# Mutating a minibinder against a Lentinula RING-type domain-containing protein

The target was a RING-type domain-containing protein from Lentinula, possibly just one domain of it.

Target sequence: MLNISVVKVAGIEKQLAEALEELDAAKEKIGRYEAAVEEDLSCDVCTLPAWQPCILPCGHSMCADCLYEDARHRRLSGRAIYSMKCGYCRSRITRAPIVSFDWQRRVDAMALEKGIPIPKRNPFKWPPAGTPKNHRSRIV

Starting binder: MPGVEILEILRRKYLSWFLIKEDGKYYLEKVFYEKGKPKEIIREPRISKYFVNLIIRKRKEKEQ

Modelled complex:
């Protein structure tokens, strides 16, 4: 004849084990969701959070830093910015790219939740201000 | 079979978006999956070697 207290404890222990298993499964699902959101909010060129996400006229996007690096290369090669093409699809960039403030807000919200410091942002300018000085400044 | 080299994976979570090299030329290729199997593969027009090198360099800088 089983002791009533022993049966009650075994029942509680089973319920606890089931609850812990469900909690672990929920944590794994949340983790997968958070990773997918982080990818969606990142620049596809550099994989950093898109602190200043720029949308090109063709619909492709990259952060302002990567866009400026692409534009700087064109200027250093002596070609005009107005002839610049999207690196992804080669469509002409016929208008200034647009900073997506909605996307930027979501990046900032993720950064605050994760404790990631939000960097200072320079105003987006297109075409970018003059060509940065290069390594040629060193005299032989 | 020779020909296609995957250099980078740009997207993983909802679709696969690959940076590839084939016969000395560079492309972006999207793969859409259904039930774990590829259902549609879209190759974008050829992209410049400079843009490929920008992607690779920027990602290396992140790792350091």
């Amino acid at each position: 004849m089983l002791n009533i207290s022993v049966v009650k404890v075994a029942g509680i222990e089973k319920q606890l084990a089931e609850a812990l298993e469900e909690l672990d499964a929920a944590k794994e699902k949340i983790g997968r969701y958070e990773a997918a959101v982080e990818e969606d909010l990142s620049c596809d060129v550099c994989t950093l959070p898109a602190w200043q996400p720029c949308i090109l006229p063709c619909g492709h996007s990259m952060c302002a830093d990567c866009l400026y690096e692409d534009a700087r290369h064109r200027r250093l090669s002596g070609r005009a910015i107005y002839s610049m093409k999207c690196g992804y699809c080669r469509s002409r960039i016929t208008r200034a790219p647009i900073v997506s403030f909605d996307w930027q807000r979501r990046v900032d919200a993720m950064a605050l939740e994760k404790g990631i410091p939000i960097p200072k942002r320079n105003p987006f300018k297109w075409p970018p201000a003059g060509t940065p000085k290069n390594h040629r400044s060193r005299i032989v | 079979m020779p020909g296609v080299e995957i250099l980078e994976i740009l997207r993983r979570k909802y679709l696969s978006w690959f940076l590839i090299k084939e016969d000395g030329k560079y492309y972006l290729e999207k793969v859409f999956y259904e039930k774990g199997k590829p259902k549609e593969i879209i190759r974008e027009p050829r992209i410049s070697k400079y843009f490929v090198n920008l992607i690779i360099r920027k990602r290396k800088e992140k790792e350091q």

All structures and binding outcomes here came from computation, and none was measured.

## Round 1

Changing binder glutamate 44 to glutamine and arginine 57 to glutamate left predicted binding about the same. In a shifted pose, Gln44 hydrogen-bonded to target Asp44, while position 57 lost its salt bridge to target Glu69. Gains and losses may have cancelled, and the starting binder remained the working design.

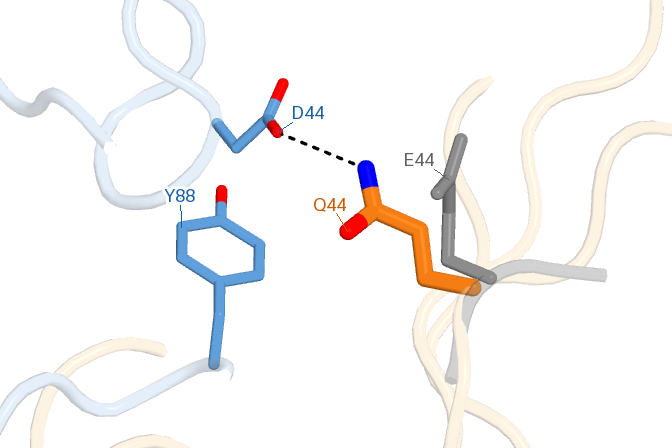
Glutamate 44 to glutamine near target Asp44 and Tyr88, with the old binder overlaid on the new pose (old side chain gray, new orange, target residues blue). These views use one predicted model apiece and draw its polar contacts as dashes; the text follows the consensus of the predictions, so the two can differ.

## Round 2

With serine 48 to aspartate and tyrosine 50 to asparagine, the binder was predicted to bind about as well as before. Asp48 gained a salt bridge to target Arg74, but the smaller Asn50 gave up the tyrosine's contacts with target Glu69 and Asp70 and only grazed His73. Neither mutation was kept.

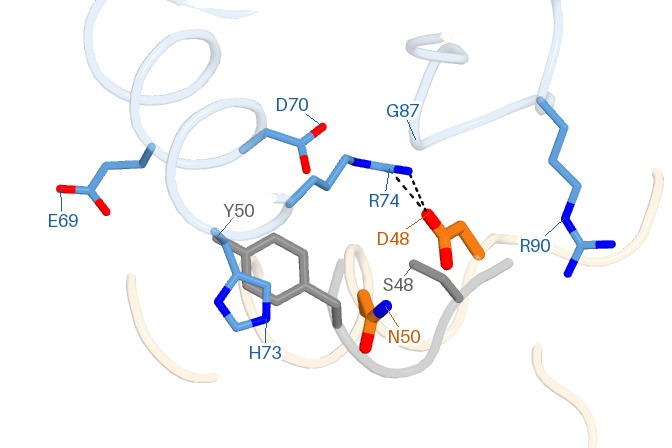
Tyrosine 50 to asparagine and serine 48 to aspartate, with target Glu69, Asp70, His73, Arg74 and Arg90.

## Round 3

Proline 45 to tryptophan, isoleucine 47 to aspartate and phenylalanine 51 to valine gave a variant predicted to bind far worse, and it was discarded. No reliable pose emerged. Binder Phe51 had covered target Val45, Met62, Gly87 and Tyr88, a largely nonpolar patch that valine might underfill, though either other mutation could have contributed.

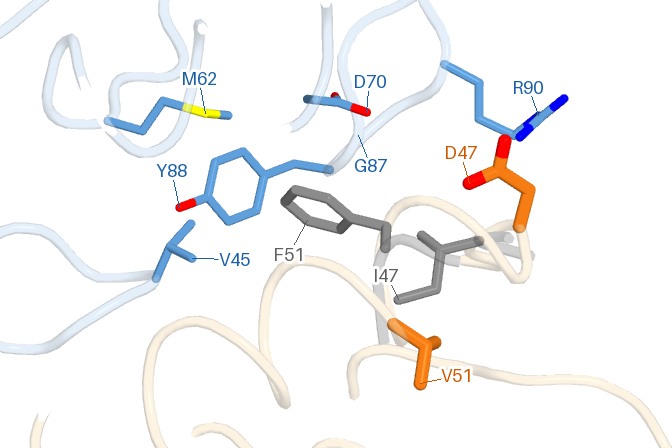
Phenylalanine 51 to valine and isoleucine 47 to aspartate, overlaid on the earlier pose, with target Val45, Met62, Gly87, Tyr88 and Arg90.

## Round 4

Tryptophan 17 to tyrosine plus lysine 58 to arginine was predicted to bind better, and became the working design. The pose shifted, taking position 17 from target Asp44, His60 and Tyr88 to Thr47, and bringing binder Tyr14 against target Gly31 and Arg32.

Arg58 still lay against target Val45, Cys66 and Glu69 and now reached Asp65, though the lysine's Cys46 contact and Glu69 salt bridge were gone. Arginine's broad, positive tip plausibly suited this acidic surface, but neither mutation was tested alone.

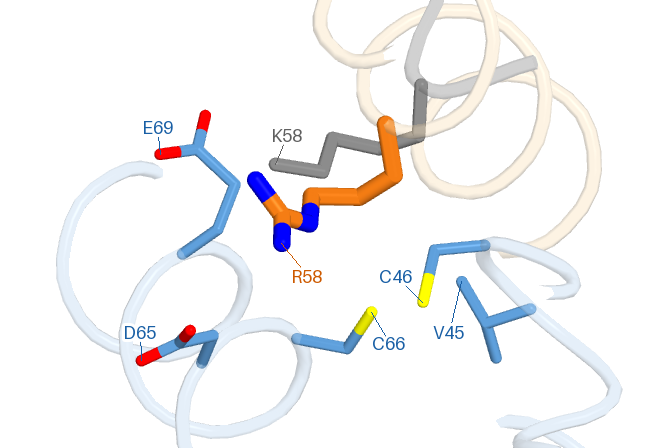
Lysine 58 to arginine, with target Val45, Cys46, Asp65, Cys66 and Glu69.

## Round 5

Tyrosine 14 to glutamine, glutamate 34 to phenylalanine and arginine 58 to lysine were together predicted to weaken binding, and were dropped. Gln14 kept target Gly31 but lost Arg32 and Ala35. Phe34 found target Asp24, Lys27 and Glu28 at the cost of a salt bridge to Arg32. Lys58 touched only target Cys46, hinting that arginine fitted this pose better.

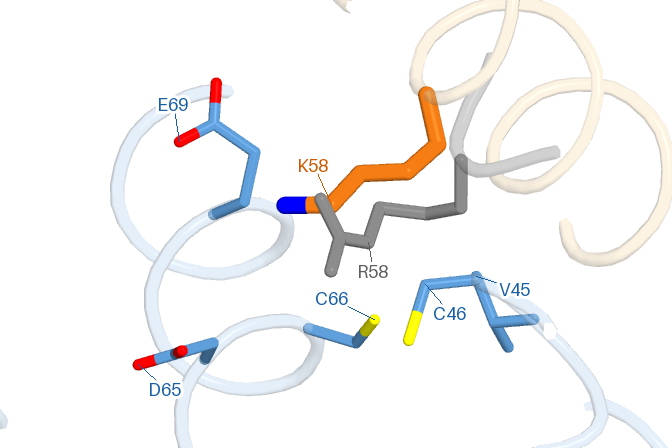
Arginine 58 to lysine, with target Val45, Cys46, Asp65, Cys66 and Glu69.

## Round 6

Leucine 10 to lysine, glutamate 44 to methionine and phenylalanine 51 to methionine made little difference to predicted binding and were not adopted. Lys10 loosened contact with target Thr47, while Met44 removed a negative charge beside target Asp44. Met51 lost target Val45 but still covered Met62, Gly87 and Tyr88, suggesting that another sizeable hydrophobic residue could serve there.

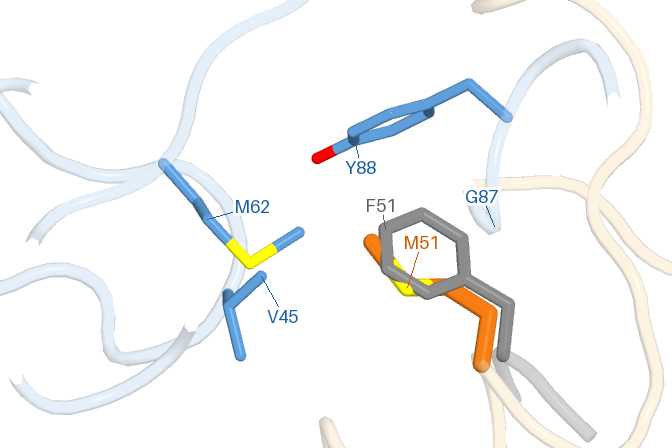
Phenylalanine 51 to methionine, with target Val45, Met62, Gly87 and Tyr88.

## Round 7

The variant carrying tyrosine 14 to phenylalanine, phenylalanine 51 to proline and leucine 54 to phenylalanine was predicted to bind much worse and was rejected. Without a trustworthy pose, the cause was uncertain. Proline could have distorted the binder's helix while removing a hydrophobic anchor, and Phe54 might have crowded target Glu69 and Asp70.

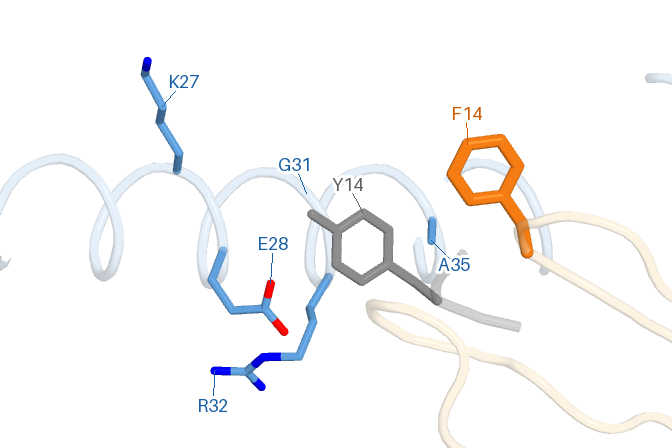
Tyrosine 14 to phenylalanine, overlaid on the earlier pose, with target Lys27, Glu28, Gly31, Arg32 and Ala35.

## Round 8

Lysine 35 to arginine, tyrosine 50 to histidine and leucine 54 to arginine lowered predicted binding sharply, so the working design stood. This variant could not be placed with confidence either. Binder Leu54 had rested against target Glu69 and Asp70. Arginine would complement their charge but might not fit the space, although the three mutations could not be separated.

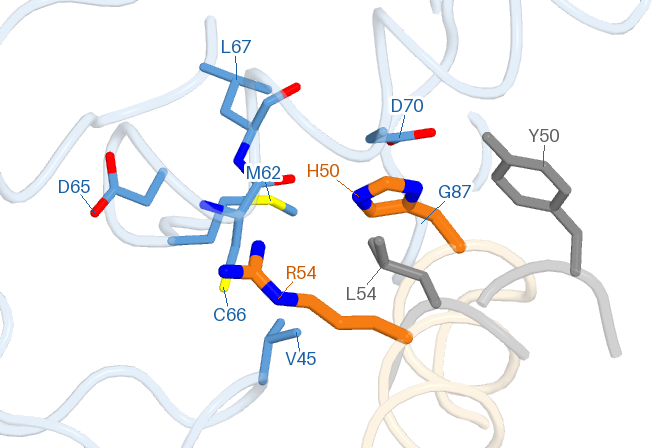
Leucine 54 to arginine and tyrosine 50 to histidine, overlaid on the earlier pose, with target Val45, Met62, Asp65, Cys66 and Asp70.

## Round 9

After tyrosine 14 to lysine, leucine 54 to isoleucine and arginine 59 to tryptophan, the binder was predicted to bind far worse, and none was retained. Lys14 formed a salt bridge with target Glu28 but left Arg32 and Ala35. Ile54 lost target Glu69, and Trp59 lost target Cys46 and a hydrogen bond to the Asp44 backbone. The new charge pair apparently could not offset the poorer fit.

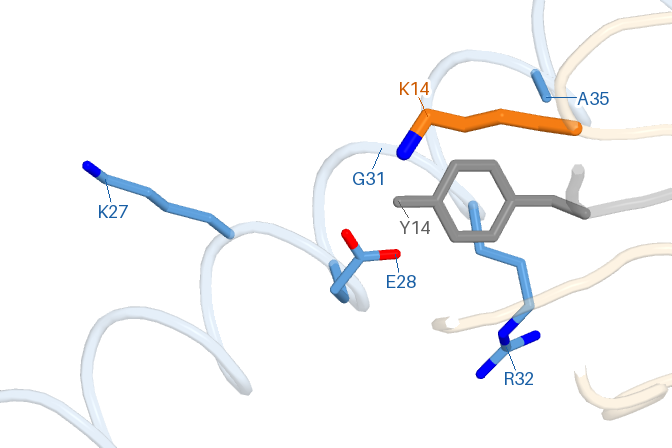
Tyrosine 14 to lysine, with target Lys27, Glu28, Gly31, Arg32 and Ala35.

## Round 10

Tyrosine 17 to asparagine, lysine 30 to isoleucine and arginine 57 to tryptophan yielded a binder predicted to bind worse, which was set aside. Asn17 added a hydrogen bond to target Glu39. However, Ile30 lost the salt bridges to target Glu39 and Asp44, and Trp57 replaced the one to Glu69 with packing. Removing positive charge opposite these acids was a likely cost.

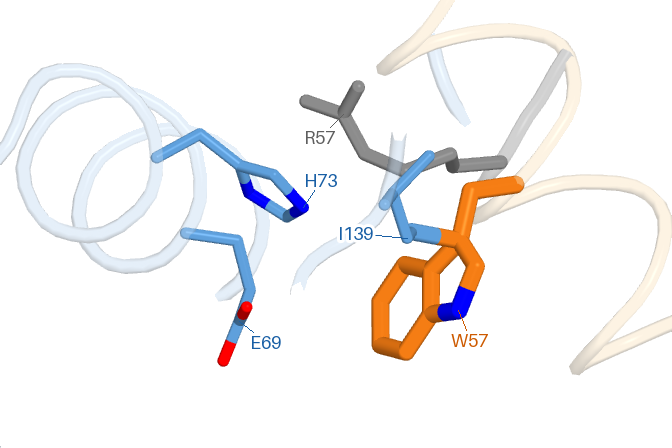
Arginine 57 to tryptophan, with target Glu69, His73 and Ile139.

## Round 11

Predicted binding hardly moved with leucine 19 to isoleucine, lysine 35 to asparagine and lysine 62 to alanine, and the working design stayed. Position 19 had no lasting target contact, and Asn35 preserved a backbone hydrogen bond with target Glu28. Ala62 lost target Cys46 but still touched Leu48, so a long side chain seemed unnecessary there.

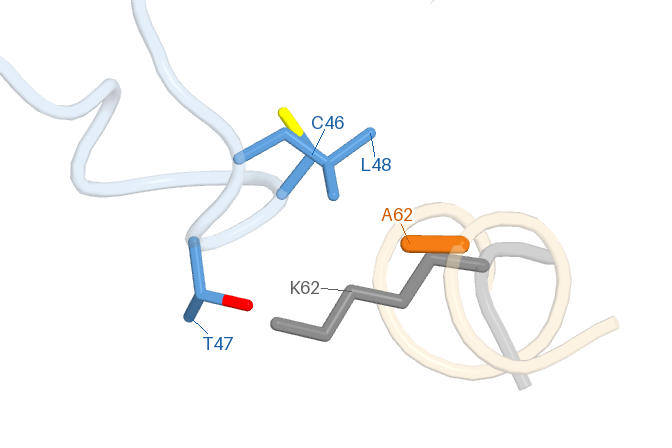
Lysine 62 to alanine, with target Cys46, Thr47 and Leu48.

## Round 12

Leucine 10 to serine, lysine 35 to asparagine and tyrosine 50 to glycine were predicted to improve binding, and all were carried forward. Ser10 and Asn35 maintained contact with target Thr47 and Glu28, respectively. Gly50 abandoned the tyrosine's hydrogen bonds to target Asp70 and its packing on His73 and Arg74.

Elsewhere, binder Phe32 gained target Ala35 and Ala36, and binder Glu44 gained Tyr88. With other contacts lost too, these changes did not clearly explain the improvement.

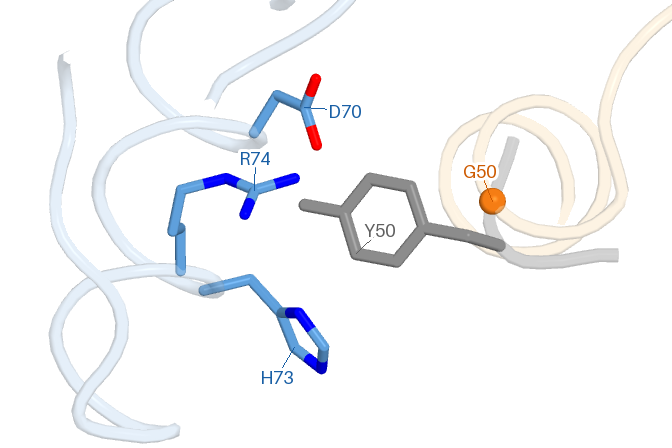
Tyrosine 50 to glycine, with target Asp70, His73 and Arg74.

## Round 13

With serine 16 to aspartate, arginine 46 to valine and isoleucine 47 to glutamine, the binder was predicted to bind better and became the new working design. Asp16 made no stable target contact. Val46 removed a positive charge near target Arg90 and packed against Tyr88.

Gln47 lay along target Tyr88, Cys89 and Arg90, and its backbone hydrogen-bonded to the backbone of Gly87 and Tyr88. Less repulsion and a closer pairing of the loops offered a plausible joint explanation.

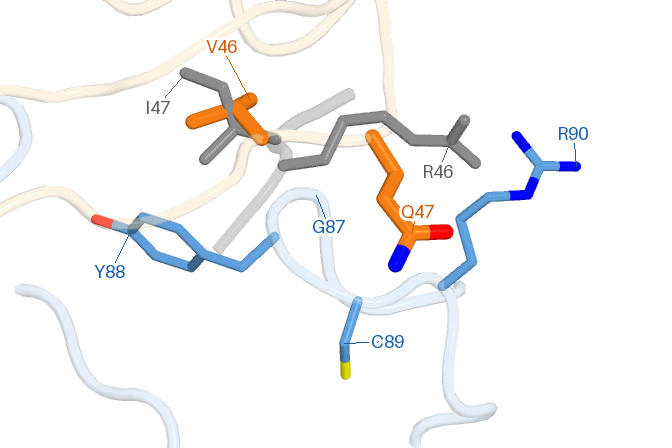
Isoleucine 47 to glutamine and arginine 46 to valine, with the old binder overlaid on the new pose, beside target Gly87, Tyr88, Cys89 and Arg90.

## Round 14

Leucine 28 to aspartate, tyrosine 33 to arginine and phenylalanine 51 to tyrosine produced a large drop in predicted binding and were discarded. Asp28 lost most of the leucine's packing on target Asp44 and Tyr88, and may have been repelled by Asp44. Arg33, like its predecessor, only brushed target Arg32. Tyr51 kept the same contacts except target Asp70, but its hydroxyl might have been awkward to bury.

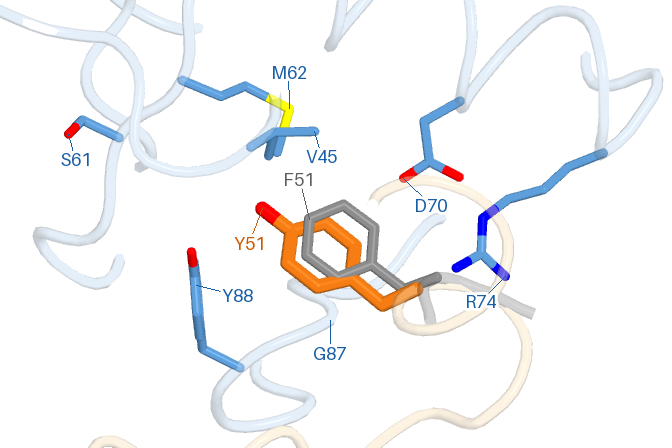
Phenylalanine 51 to tyrosine, with target Val45, Met62, Asp70, Gly87 and Tyr88.

## Round 15

Arginine 12 to glutamine with isoleucine 55 to valine was predicted to bind about equally well, and was not kept. Gln12 lost a hydrogen bond to target Thr47, and the shorter Val55 scarcely reached target Val45. Neither contact appeared essential.

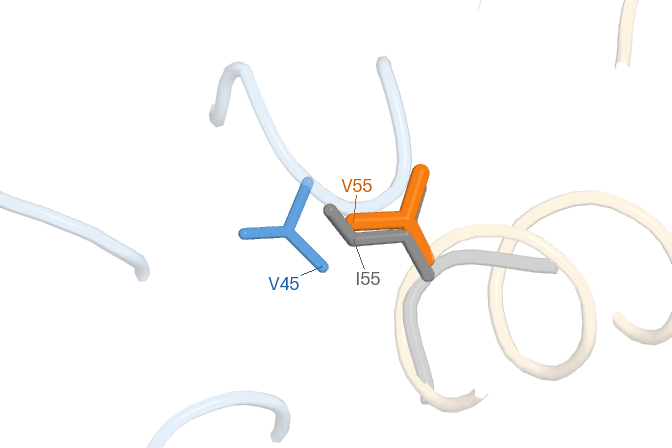
Isoleucine 55 to valine, with target Val45.

## Round 16

Leucine 19 to isoleucine, proline 45 to glutamate and glycine 50 to tyrosine left predicted binding essentially level, so the working design was unchanged. Ile19 stayed off the interface, and Glu45 merely skimmed target Tyr88. Tyr50 packed against and hydrogen-bonded to target Asp70 and Arg74, yet the extra contacts brought no net benefit.

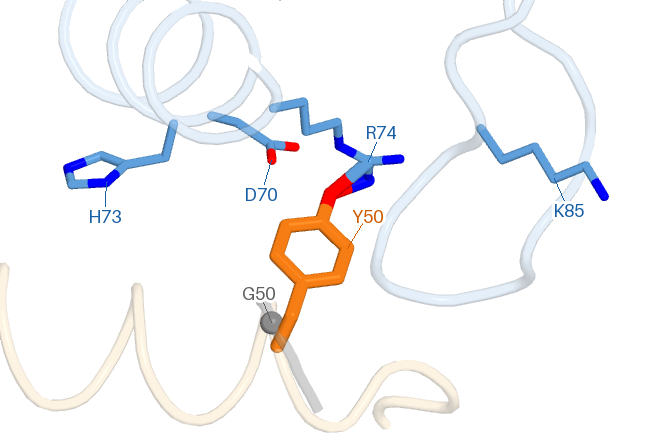
Glycine 50 to tyrosine, with target Asp70, His73, Arg74 and Lys85.

## Round 17

Glutamate 8 to histidine, lysine 13 to glutamate and glycine 50 to tyrosine gave no appreciable change in predicted binding and were not adopted. None of the new side chains held a consistent target contact. That included Tyr50, whose interactions in round 16 thus looked dispensable.

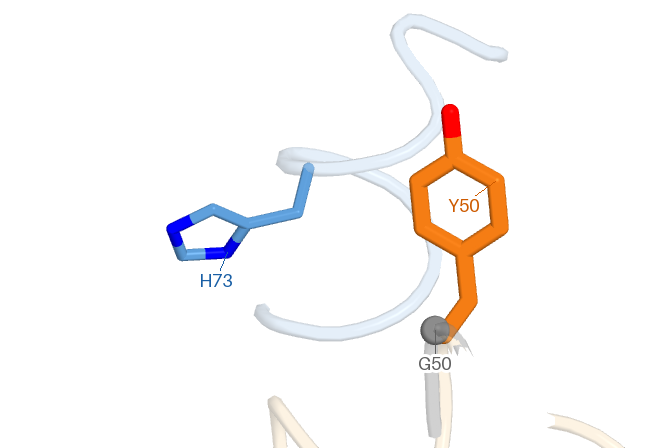
Glycine 50 to tyrosine, with target His73.

## What this target wanted from a binder

The best design came from round 13 and was predicted to bind far better than the start, with a confidently modelled interface. It combined the mutations of rounds 4, 12 and 13.

Final binder: MPGVEILEISRRKYLDYFLIKEDGKYYLEKVFYENGKPKEIIREPVQSKGFVNLIIRRRKEKEQ

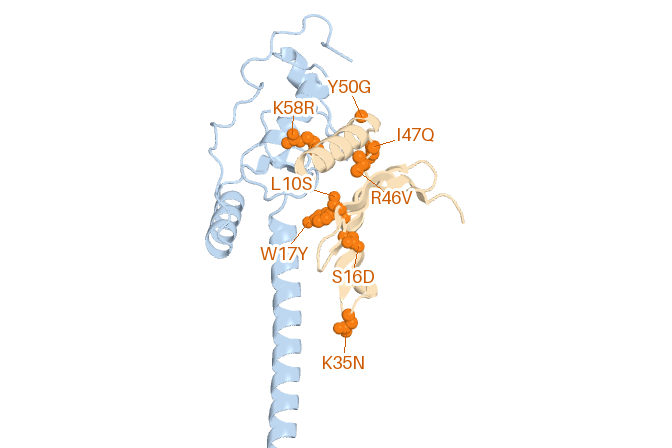
The final complex, with the target pale blue, the binder pale orange and side chains that differ from the start as orange spheres.

Because mutations came in groups, individual preferences remained inferences. The predictions favored a sizeable hydrophobic residue at binder position 51, phenylalanine or perhaps methionine, over target Met62, Gly87 and Tyr88, flanked by leucines at 28 and 54. Alongside these, they favored binder Val46 and Gln47, with that loop's backbone paired to the target's at Gly87 and Tyr88.

The target's acidic surface appeared to suit positive side chains: binder Lys30 at Glu39 and Asp44, and binder Arg58 near Glu69. Binder Arg59 hydrogen-bonded to the target backbone at Asp44 and Val45. On the target helix spanning Glu28 to Ala35, the predictions favored binder Tyr14 for packing and hydrogen bonding, with binder Glu34 opposite target Arg32. Binder positions 12, 50, 55 and 62 were more forgiving.

The modelled results argued against valine, proline or tyrosine at binder position 51, aspartate at 28, replacing Tyr14 or Leu54, and stripping the positive charge from Lys30 or Arg59. They also favored keeping positive charge away from target Arg90.